# A nanobody against the strands and loops of a TrkA domain protein

The surface covered by this nanobody belongs to a TrkA domain protein from Actinomycetes. It consists of β-strands and adjoining loops, where leucine, valine and aromatic side chains lie among polar and charged groups. All structures here are models, and whether a substitution helps or harms binding is computed, with no measurement to confirm it.

Target sequence: MGKGVHIQELPGLGTRYDVDLRSSDGERVSIVVSRDGKRHLYVFTSRSDEPAAVVELTEEQARKIGAVLAGTFFTD

Starting nanobody: QVQLQESGGGLVQPGGSLRLSCAASGFISKYDVESWVRQAPGEGREWVSDINLLFGTLFYADSVKGRFTIARDNVKNTLYLLMDSLKSDDTAVYYCARYDPTRRSPRGDYDHWGQGTQVTVSS

In silico complex, binder last:
């Protein structure tokens, strides 16, 4: 169904999730979730260790993005 | 390669204050997370505080919140730990350490460590 999700506890205050994307060499998303709810999102579009995009998300922003991606976001 | 050198440790009375420094030299990735980690005698390593260099986000262990402040001088590439209201439980060797969350580490360990600086809080 999905490609592998690697989960790794980081030193200090966080857990790293690596989500492999569908096809290209090295395409992946890494998300560091800290205990305080912040997320640091790193997007890789190649095998390079240099991410193509980096974003900090609050827990609320992450929930909204997750709902939109999953098709479960509702507006009144 | 980055090299880390701590300083500022010493003997202090309970309730006292210290400022630890960690000078970094060599290559420094803007993606690094810089940390303070301490180890008390006979204990494992205990994470104290982080700063994410790119976002400037600060994190603290519950045991030090409100008493310790992490700070960084980006010109000098020097990480600080300002310790106030010190207790005997704070006695430990304090290390600075860093990792780059954009690089693979199968074990999730720090990439680089300083030599440590001793902090002793005694009555």
């Amino acid at each position: 169904m999905g490609k592998g999700v690697h989960i790794q506890e980081l030193p200090g205050l966080g857990t790293r999730y690596d989500v492999d994307l569908r096809s290209s060499d090295g395409e992946r998303v890494s998300i560091v979730v800290s205990r305080d709810g912040k997320r640091h999102l790193y997007v890789f579009t190649s095998r390079s260790d240099e991410p193509a995009a980096v974003v900090e998300l609050t827990e609320e922003q992450a929930r909204k993005i997750g709902a939109v991606l999953a098709g479960t976001f509702f507006t009144d | 390669q980055v090299q880390l050198q701590e300083s500022g440790g010493g003997l202090v009375q309970p309730g006292g204050s210290l400022r630890l420094s960690c000078a970094a030299s060599g290559f420094i990735s803007k993606y690094d997370v810089e940390s303070w980690v301490r180890q008390a005698p006979g204990e494992g390593r205990e994470w104290v505080s982080d700063i994410n260099l790119l976002f400037g986000t600060l994190f603290y262990a519950d045991s030090v919140k409100g008493r310790f402040t992490i700070a960084r001088d980006n010109v000098k590439n020097t990480l600080y730990l300002l310790m106030d209201s010190l207790k005997s439980d704070d006695t430990a060797v304090y290390y600075c350490a860093r990792y780059d969350p954009t690089r693979r580490s199968p074990r999730g360990d720090y990439d680089h460590w300083g030599q440590g600086t001793q902090v002793t809080v005694s009555s």

Residues are numbered sequentially along each chain, without an antibody numbering scheme. Each variant is made from the running best and compared with it.

## CDR2 against the target's strands

Q: Binder Phe55, in CDR2, rests against target His40, Val54, Val55 and Glu56. What does F55I do?

A: The variant comes out behind the starting design in the prediction and is dropped. It cannot be placed reliably on the target, so its contacts are unknown. Isoleucine is hydrophobic too, but its branched shape may fit poorly where a flat ring lay.

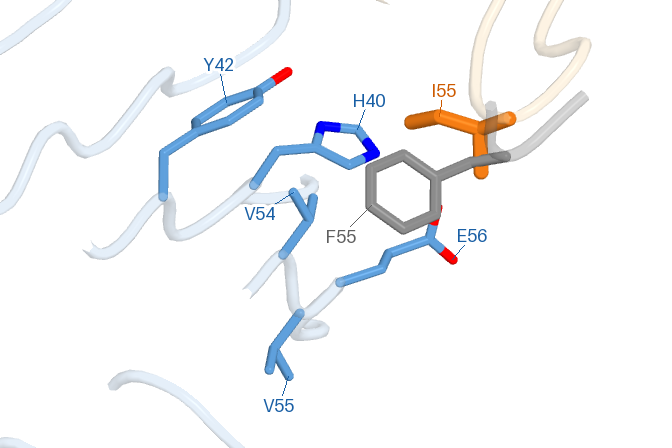
F55I is shown with the old side chain in gray, the new one in orange, and target residues including His40, Val54 and Glu56 in blue. Throughout, dashed lines are the polar contacts of just the one model drawn; only those that persist from model to model count as bonds in the text.

Q: F55P replaces the same ring, beside target His40 and Val54, with proline. How does it fare?

A: It ranks worse, and Phe55 stays. Again no dependable model of the complex emerges. Proline has little reach and restricts the backbone, so it may both give up the ring's contacts and distort the loop.

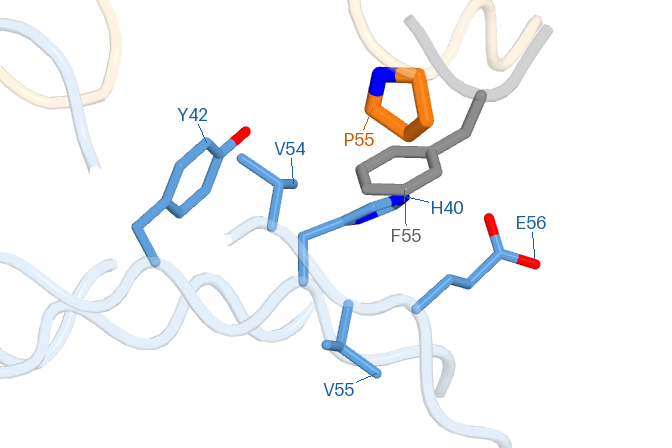
F55P is shown beside target His40, Val54, Val55 and Glu56.

## Polar contacts across the CDR loops

Q: In CDR3, binder Ser105 has a backbone hydrogen bond with target Gln8. What follows from S105Y?

A: Predicted affinity is about the same, and serine is kept. The tyrosine only grazes target Arg16, the Gln8 bond disappears, and binder Arg103 loses contact with target Asp49. These interactions seem to contribute little here.

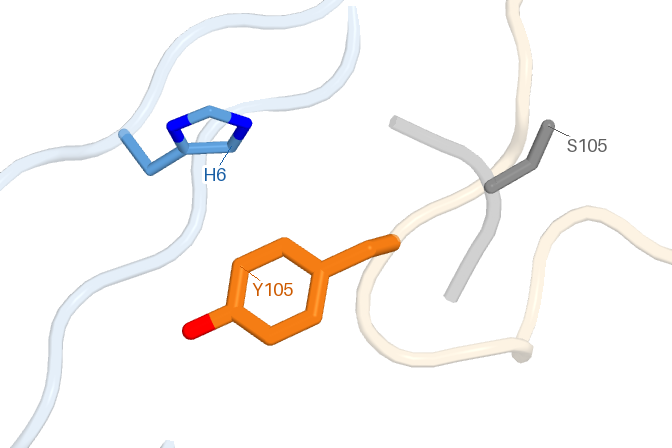
S105Y is shown with target His6.

Q: Binder Tyr31, in CDR1, lies against target Glu50 and Pro51 and hydrogen-bonds to the glutamate. How does Y31V compare?

A: It ranks level with the running best and is not adopted. Valine makes no lasting contact with the target, and binder Arg103 again leaves target Asp49. The tyrosine's hydrogen bond may be worth little because water can satisfy the same groups.

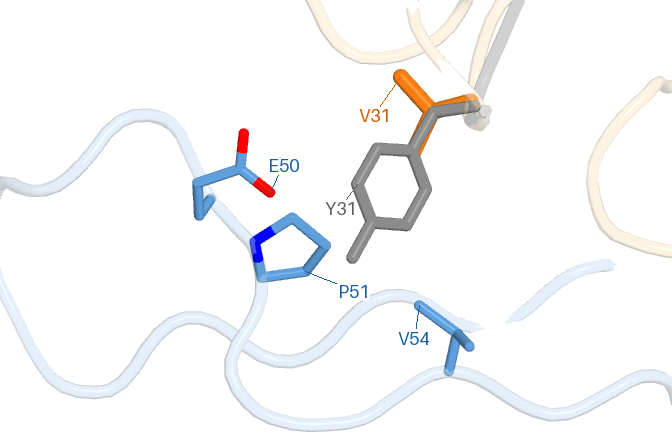
Y31V is shown near target Glu50, Pro51 and Val54.

Q: Binder Thr57, in CDR2, touches target Lys38 and hydrogen-bonds to Glu56. What is the effect of T57S?

A: The prediction hardly moves, so threonine remains. Serine retains a hydroxyl but only brushes target Glu56, which suggests that neither threonine contact is essential.

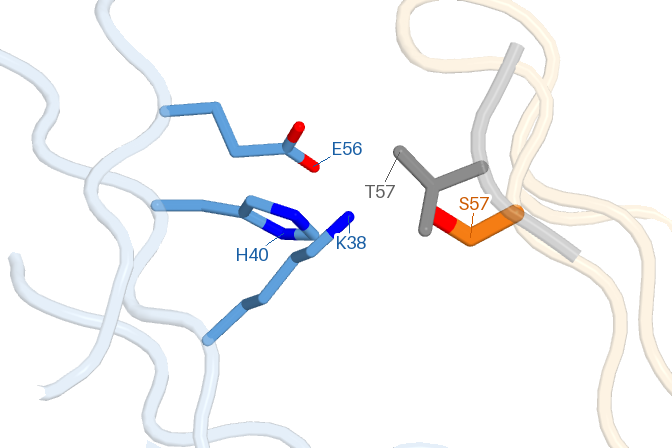
T57S is shown with target Lys38, His40 and Glu56.

Q: Binder Lys30, in CDR1, just reaches target Glu50, while binder Thr57 meets target Lys38 and Glu56. What happens with K30N and T57Y together?

A: This variant is expected to be a weaker binder and is discarded. Its position on the target is uncertain. A bulky tyrosine might crowd a site that accepts threonine or serine, but its effect cannot be separated from that of losing the lysine.

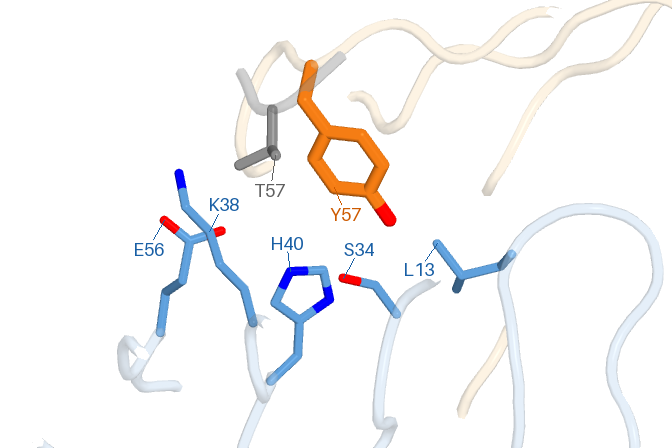
T57Y is shown among target Leu13, Ser34, Lys38, His40 and Glu56.

Q: Binder Arg104, in CDR3, holds its positive charge near that of target Arg16. Where does R104L rank?

A: It ties with the running best, which keeps its arginine. Leucine makes only glancing contact with target Arg16 and Asp18. The repulsion may be mild, or a hydrocarbon side chain may offer too little to this charged patch.

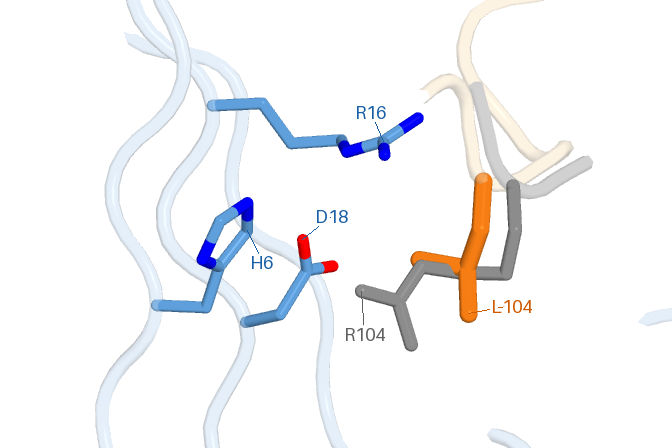
R104L is shown near target His6, Arg16 and Asp18.

## CDR2 beside target His40 and Glu56

Q: Binder Phe55 still covers target His40, Val54, Val55 and Glu56. What does F55N do?

A: It comes out ahead in the prediction and becomes the running best. Asn55 hydrogen-bonds to target His40 and Glu56, so its amide plausibly suits these polar neighbors.

Other contacts shift and may contribute. Binder Tyr31 leaves target Glu50 for Tyr42, binder Asp50 meets target Gly12, and binder Leu54 takes over from Asn52 against target His40.

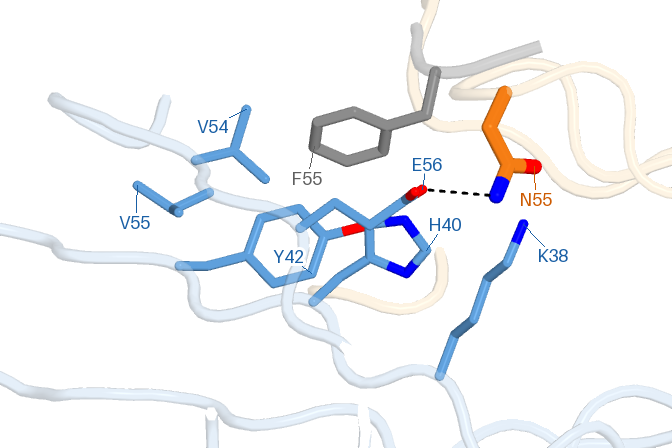
F55N is shown with target residues including His40, Val54 and Glu56.

## CDR3 around target Gln8, Arg16 and Tyr42

Q: With Asn55 in place, binder Ser105 retains its backbone hydrogen bond to target Gln8. How does S105L fare?

A: The ranking is essentially unchanged, and the substitution is left out. Leucine preserves the bond and also leans against Gln8. Contact with this polar residue probably buries too little hydrophobic surface to matter.

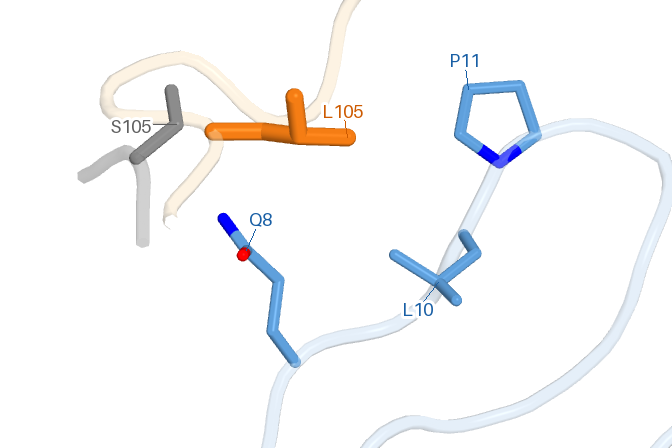
S105L is shown beside target Gln8, Leu10 and Pro11.

Q: In the running best, binder Arg104 forms salt bridges with target Asp18 and Asp20 but lies against the like-charged target Arg28. What follows from reversing its charge with R104D?

A: Predicted affinity stays about level, so Arg104 remains. The aspartate pairs with target Arg16 but sits near target Asp18, apparently trading one mix of attraction and repulsion for another. Binder Thr102 and Arg103 gain contact with target Pro51 and Asp49, respectively, without a net benefit.

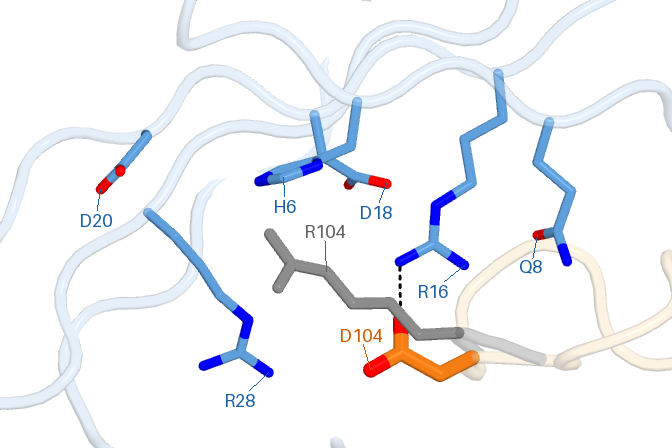
R104D is shown among target Arg16, Asp18, Asp20 and Arg28.

Q: Binder Pro101, in CDR3, has a backbone hydrogen bond with target Arg16. What does P101V change?

A: The variant scores above the running best, and P101V is carried forward with F55N. Valine keeps the bond and settles against target Tyr42. Binder Thr102 gains target Pro51, while binder Leu54 loses target Val54. Added hydrophobic packing is a likely reason for the gain, perhaps helped by release of proline's backbone constraint.

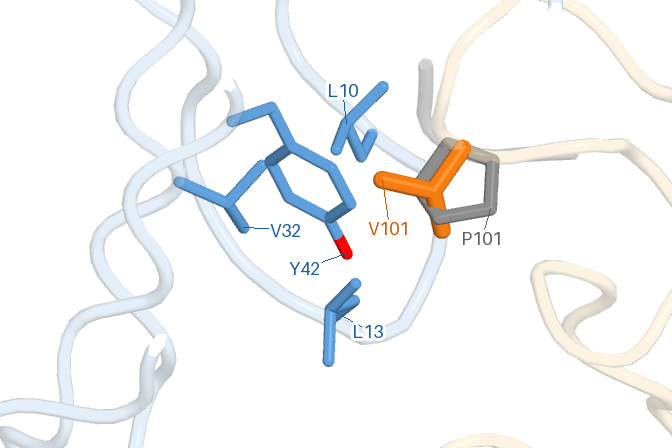
P101V is shown with target Leu10, Leu13, Val32 and Tyr42.

Q: In the loop that now contains Val101, binder Ser105 is still linked to target Gln8 by a backbone hydrogen bond. How does S105L fare here?

A: It scores on a par with the running best, and serine stays. Leucine again keeps the bond and touches Gln8. Binder Tyr31 gains a hydrogen bond to target Glu50, and binder Arg103 a salt bridge to target Asp49. However, binder Thr102 leaves target Pro51, and binder Arg104 loses its packing against target Asp18 and its bridge to Asp20. These shifts may cancel.

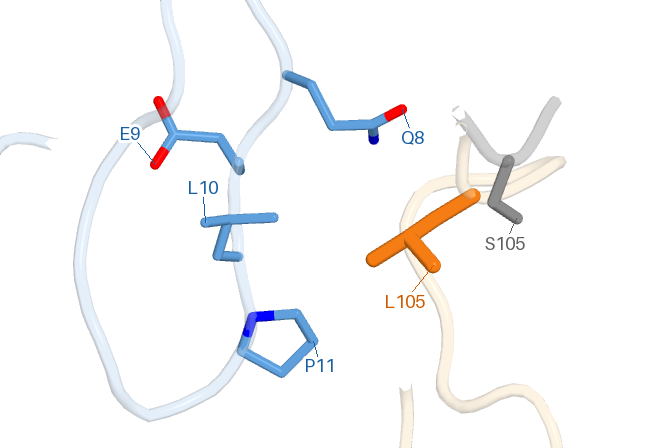
S105L is shown along target Gln8, Glu9, Leu10 and Pro11.

Q: Binder Asp100 has no persistent target contact. Binder Arg104 bridges to target Asp18 and Asp20, close to the positive charges of target Arg16 and Arg28. What do D100N and R104S do together?

A: Predicted affinity is higher, and both join the running best. Ser104 hydrogen-bonds to target Asp49 through backbone and side chain, Asn100 stays out of steady contact, and binder Leu54 regains target Val54. A small, neutral residue may suit the mixed charges around position 104, but D100N could act on the loop itself, so neither substitution can take the credit alone.

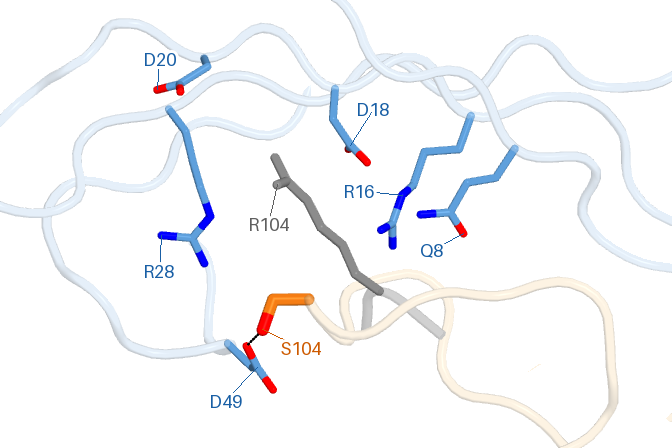
R104S is shown with target residues including Arg16, Asp18, Arg28 and Asp49.

Q: Binder Val101 touches target Tyr42 and has a backbone bond to Arg16. Binder Thr102 nestles against target Tyr42, Phe44 and Pro51 and hydrogen-bonds to the backbone of Asp49. How does V101Y with T102A compare?

A: It ranks far worse and is rejected, with no trustworthy bound arrangement to inspect. Tyrosine may be too large for the valine's space, while alanine lacks threonine's hydroxyl and some of its packing surface. Either or both could be responsible.

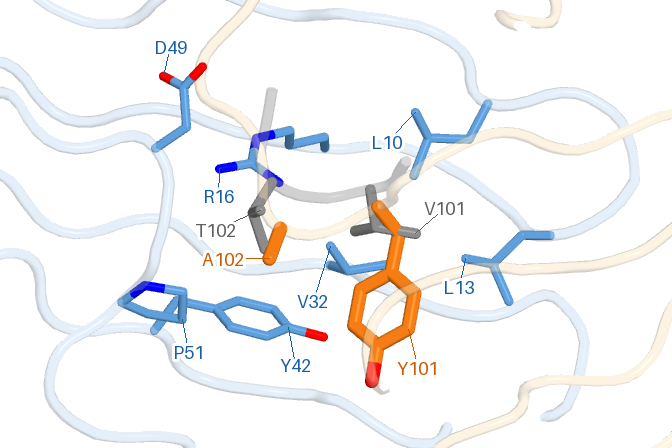
V101Y and T102A are shown near target Arg16, Tyr42, Asp49 and Pro51.

## The CDR2 and CDR3 contact patches

Q: Binder Asn55 hydrogen-bonds to target His40 and Glu56. With CDR3 now altered, what does the reversion N55F do?

A: The two designs come out about even in the prediction, and Asn55 is retained. The ring lies against target His40, Val54 and Glu56, and binder Tyr31 recovers its hold on target Glu50. Binder Asn52 and Phe59 lose target Leu13, and binder Leu54 loses target His40. Asparagine's earlier advantage seems to depend on the rest of the binder, though the contacts do not explain how.

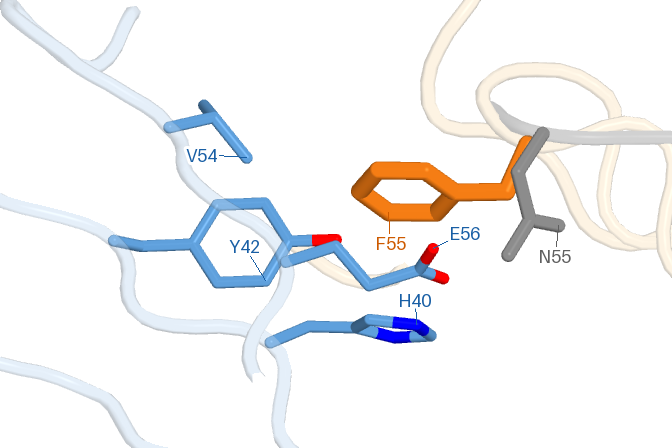
N55F is shown beside target His40, Tyr42, Val54 and Glu56.

Q: Binder Phe59, in CDR2, rests on target Leu13, Arg35 and Asp36, and binder Arg107, in CDR3, has a backbone hydrogen bond with target Gln8. What follows from F59N with R107N?

A: The variant scores below the running best, and neither substitution is kept. Asn59 merely skims target Gly12, and Asn107 scarcely reaches Gln8. Binder Trp47, Asp50 and Asn52 also lose target Arg35, Gly12 and Leu13, respectively. This suggests that the ring supports a wider patch of packing, although R107N may share in the loss.

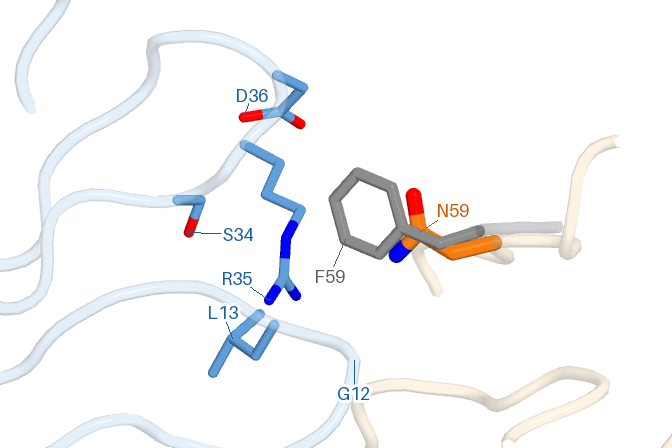
F59N is shown with target Gly12, Leu13, Ser34, Arg35 and Asp36.

Q: Binder Asn55 hydrogen-bonds to target His40 and Glu56, and binder Ser104 to target Asp49. Where does N55F with S104D rank?

A: Its predicted affinity is much the same, so the running best stands. Phe55 packs as it does with N55F alone, with the same shifts around it. Asp104 gives up the Asp49 bonds for a salt bridge with target Arg16, near the like charge of target Asp18, and binder Arg103 moves against target Asp49. Since N55F alone is also neutral, serine's bonds appear replaceable.

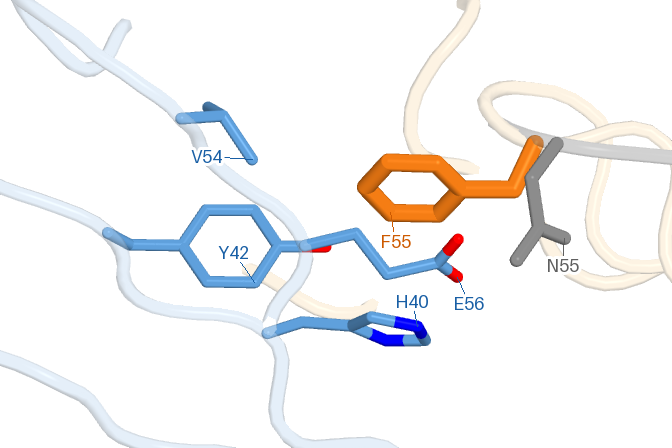
N55F is shown with target His40, Tyr42, Val54 and Glu56.

## The whole interface

The best design overall carries F55N, D100N, P101V and R104S. It ranks far better than the starting nanobody, and its interface is predicted with moderate confidence.

Final sequence: QVQLQESGGGLVQPGGSLRLSCAASGFISKYDVESWVRQAPGEGREWVSDINLLNGTLFYADSVKGRFTIARDNVKNTLYLLMDSLKSDDTAVYYCARYNVTRSSPRGDYDHWGQGTQVTVSS

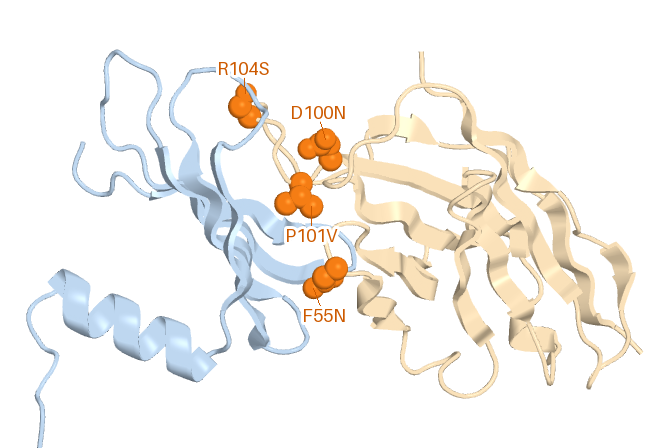
The final complex is shown with the target in pale blue, the binder in pale orange, and side chains that differ from the start as orange spheres.

The predictions favor a CDR3 that fits closely around target Tyr42. Compact side chains serve here: binder Val101 touches the ring, and binder Thr102 also reaches target Phe44, Pro51 and the Asp49 backbone. Backbone hydrogen bonds tie the loop to target Arg16 and Gln8. Binder Tyr99 and Tyr110 cover target Pro11, though no variant tests them.

In CDR2, the predictions favor asparagine or phenylalanine at position 55, facing target His40 and Glu56, and probably an aromatic ring at 59 over target Leu13. Binder position 104 faces mixed charges and does well as serine alongside Asn100, with aspartate also tolerated. Binder positions 31 and 105 are indifferent to the substitutions tried.

The changes to avoid, according to the predictions, are isoleucine or proline at 55, the pairs K30N with T57Y and F59N with R107N, and above all V101Y with T102A.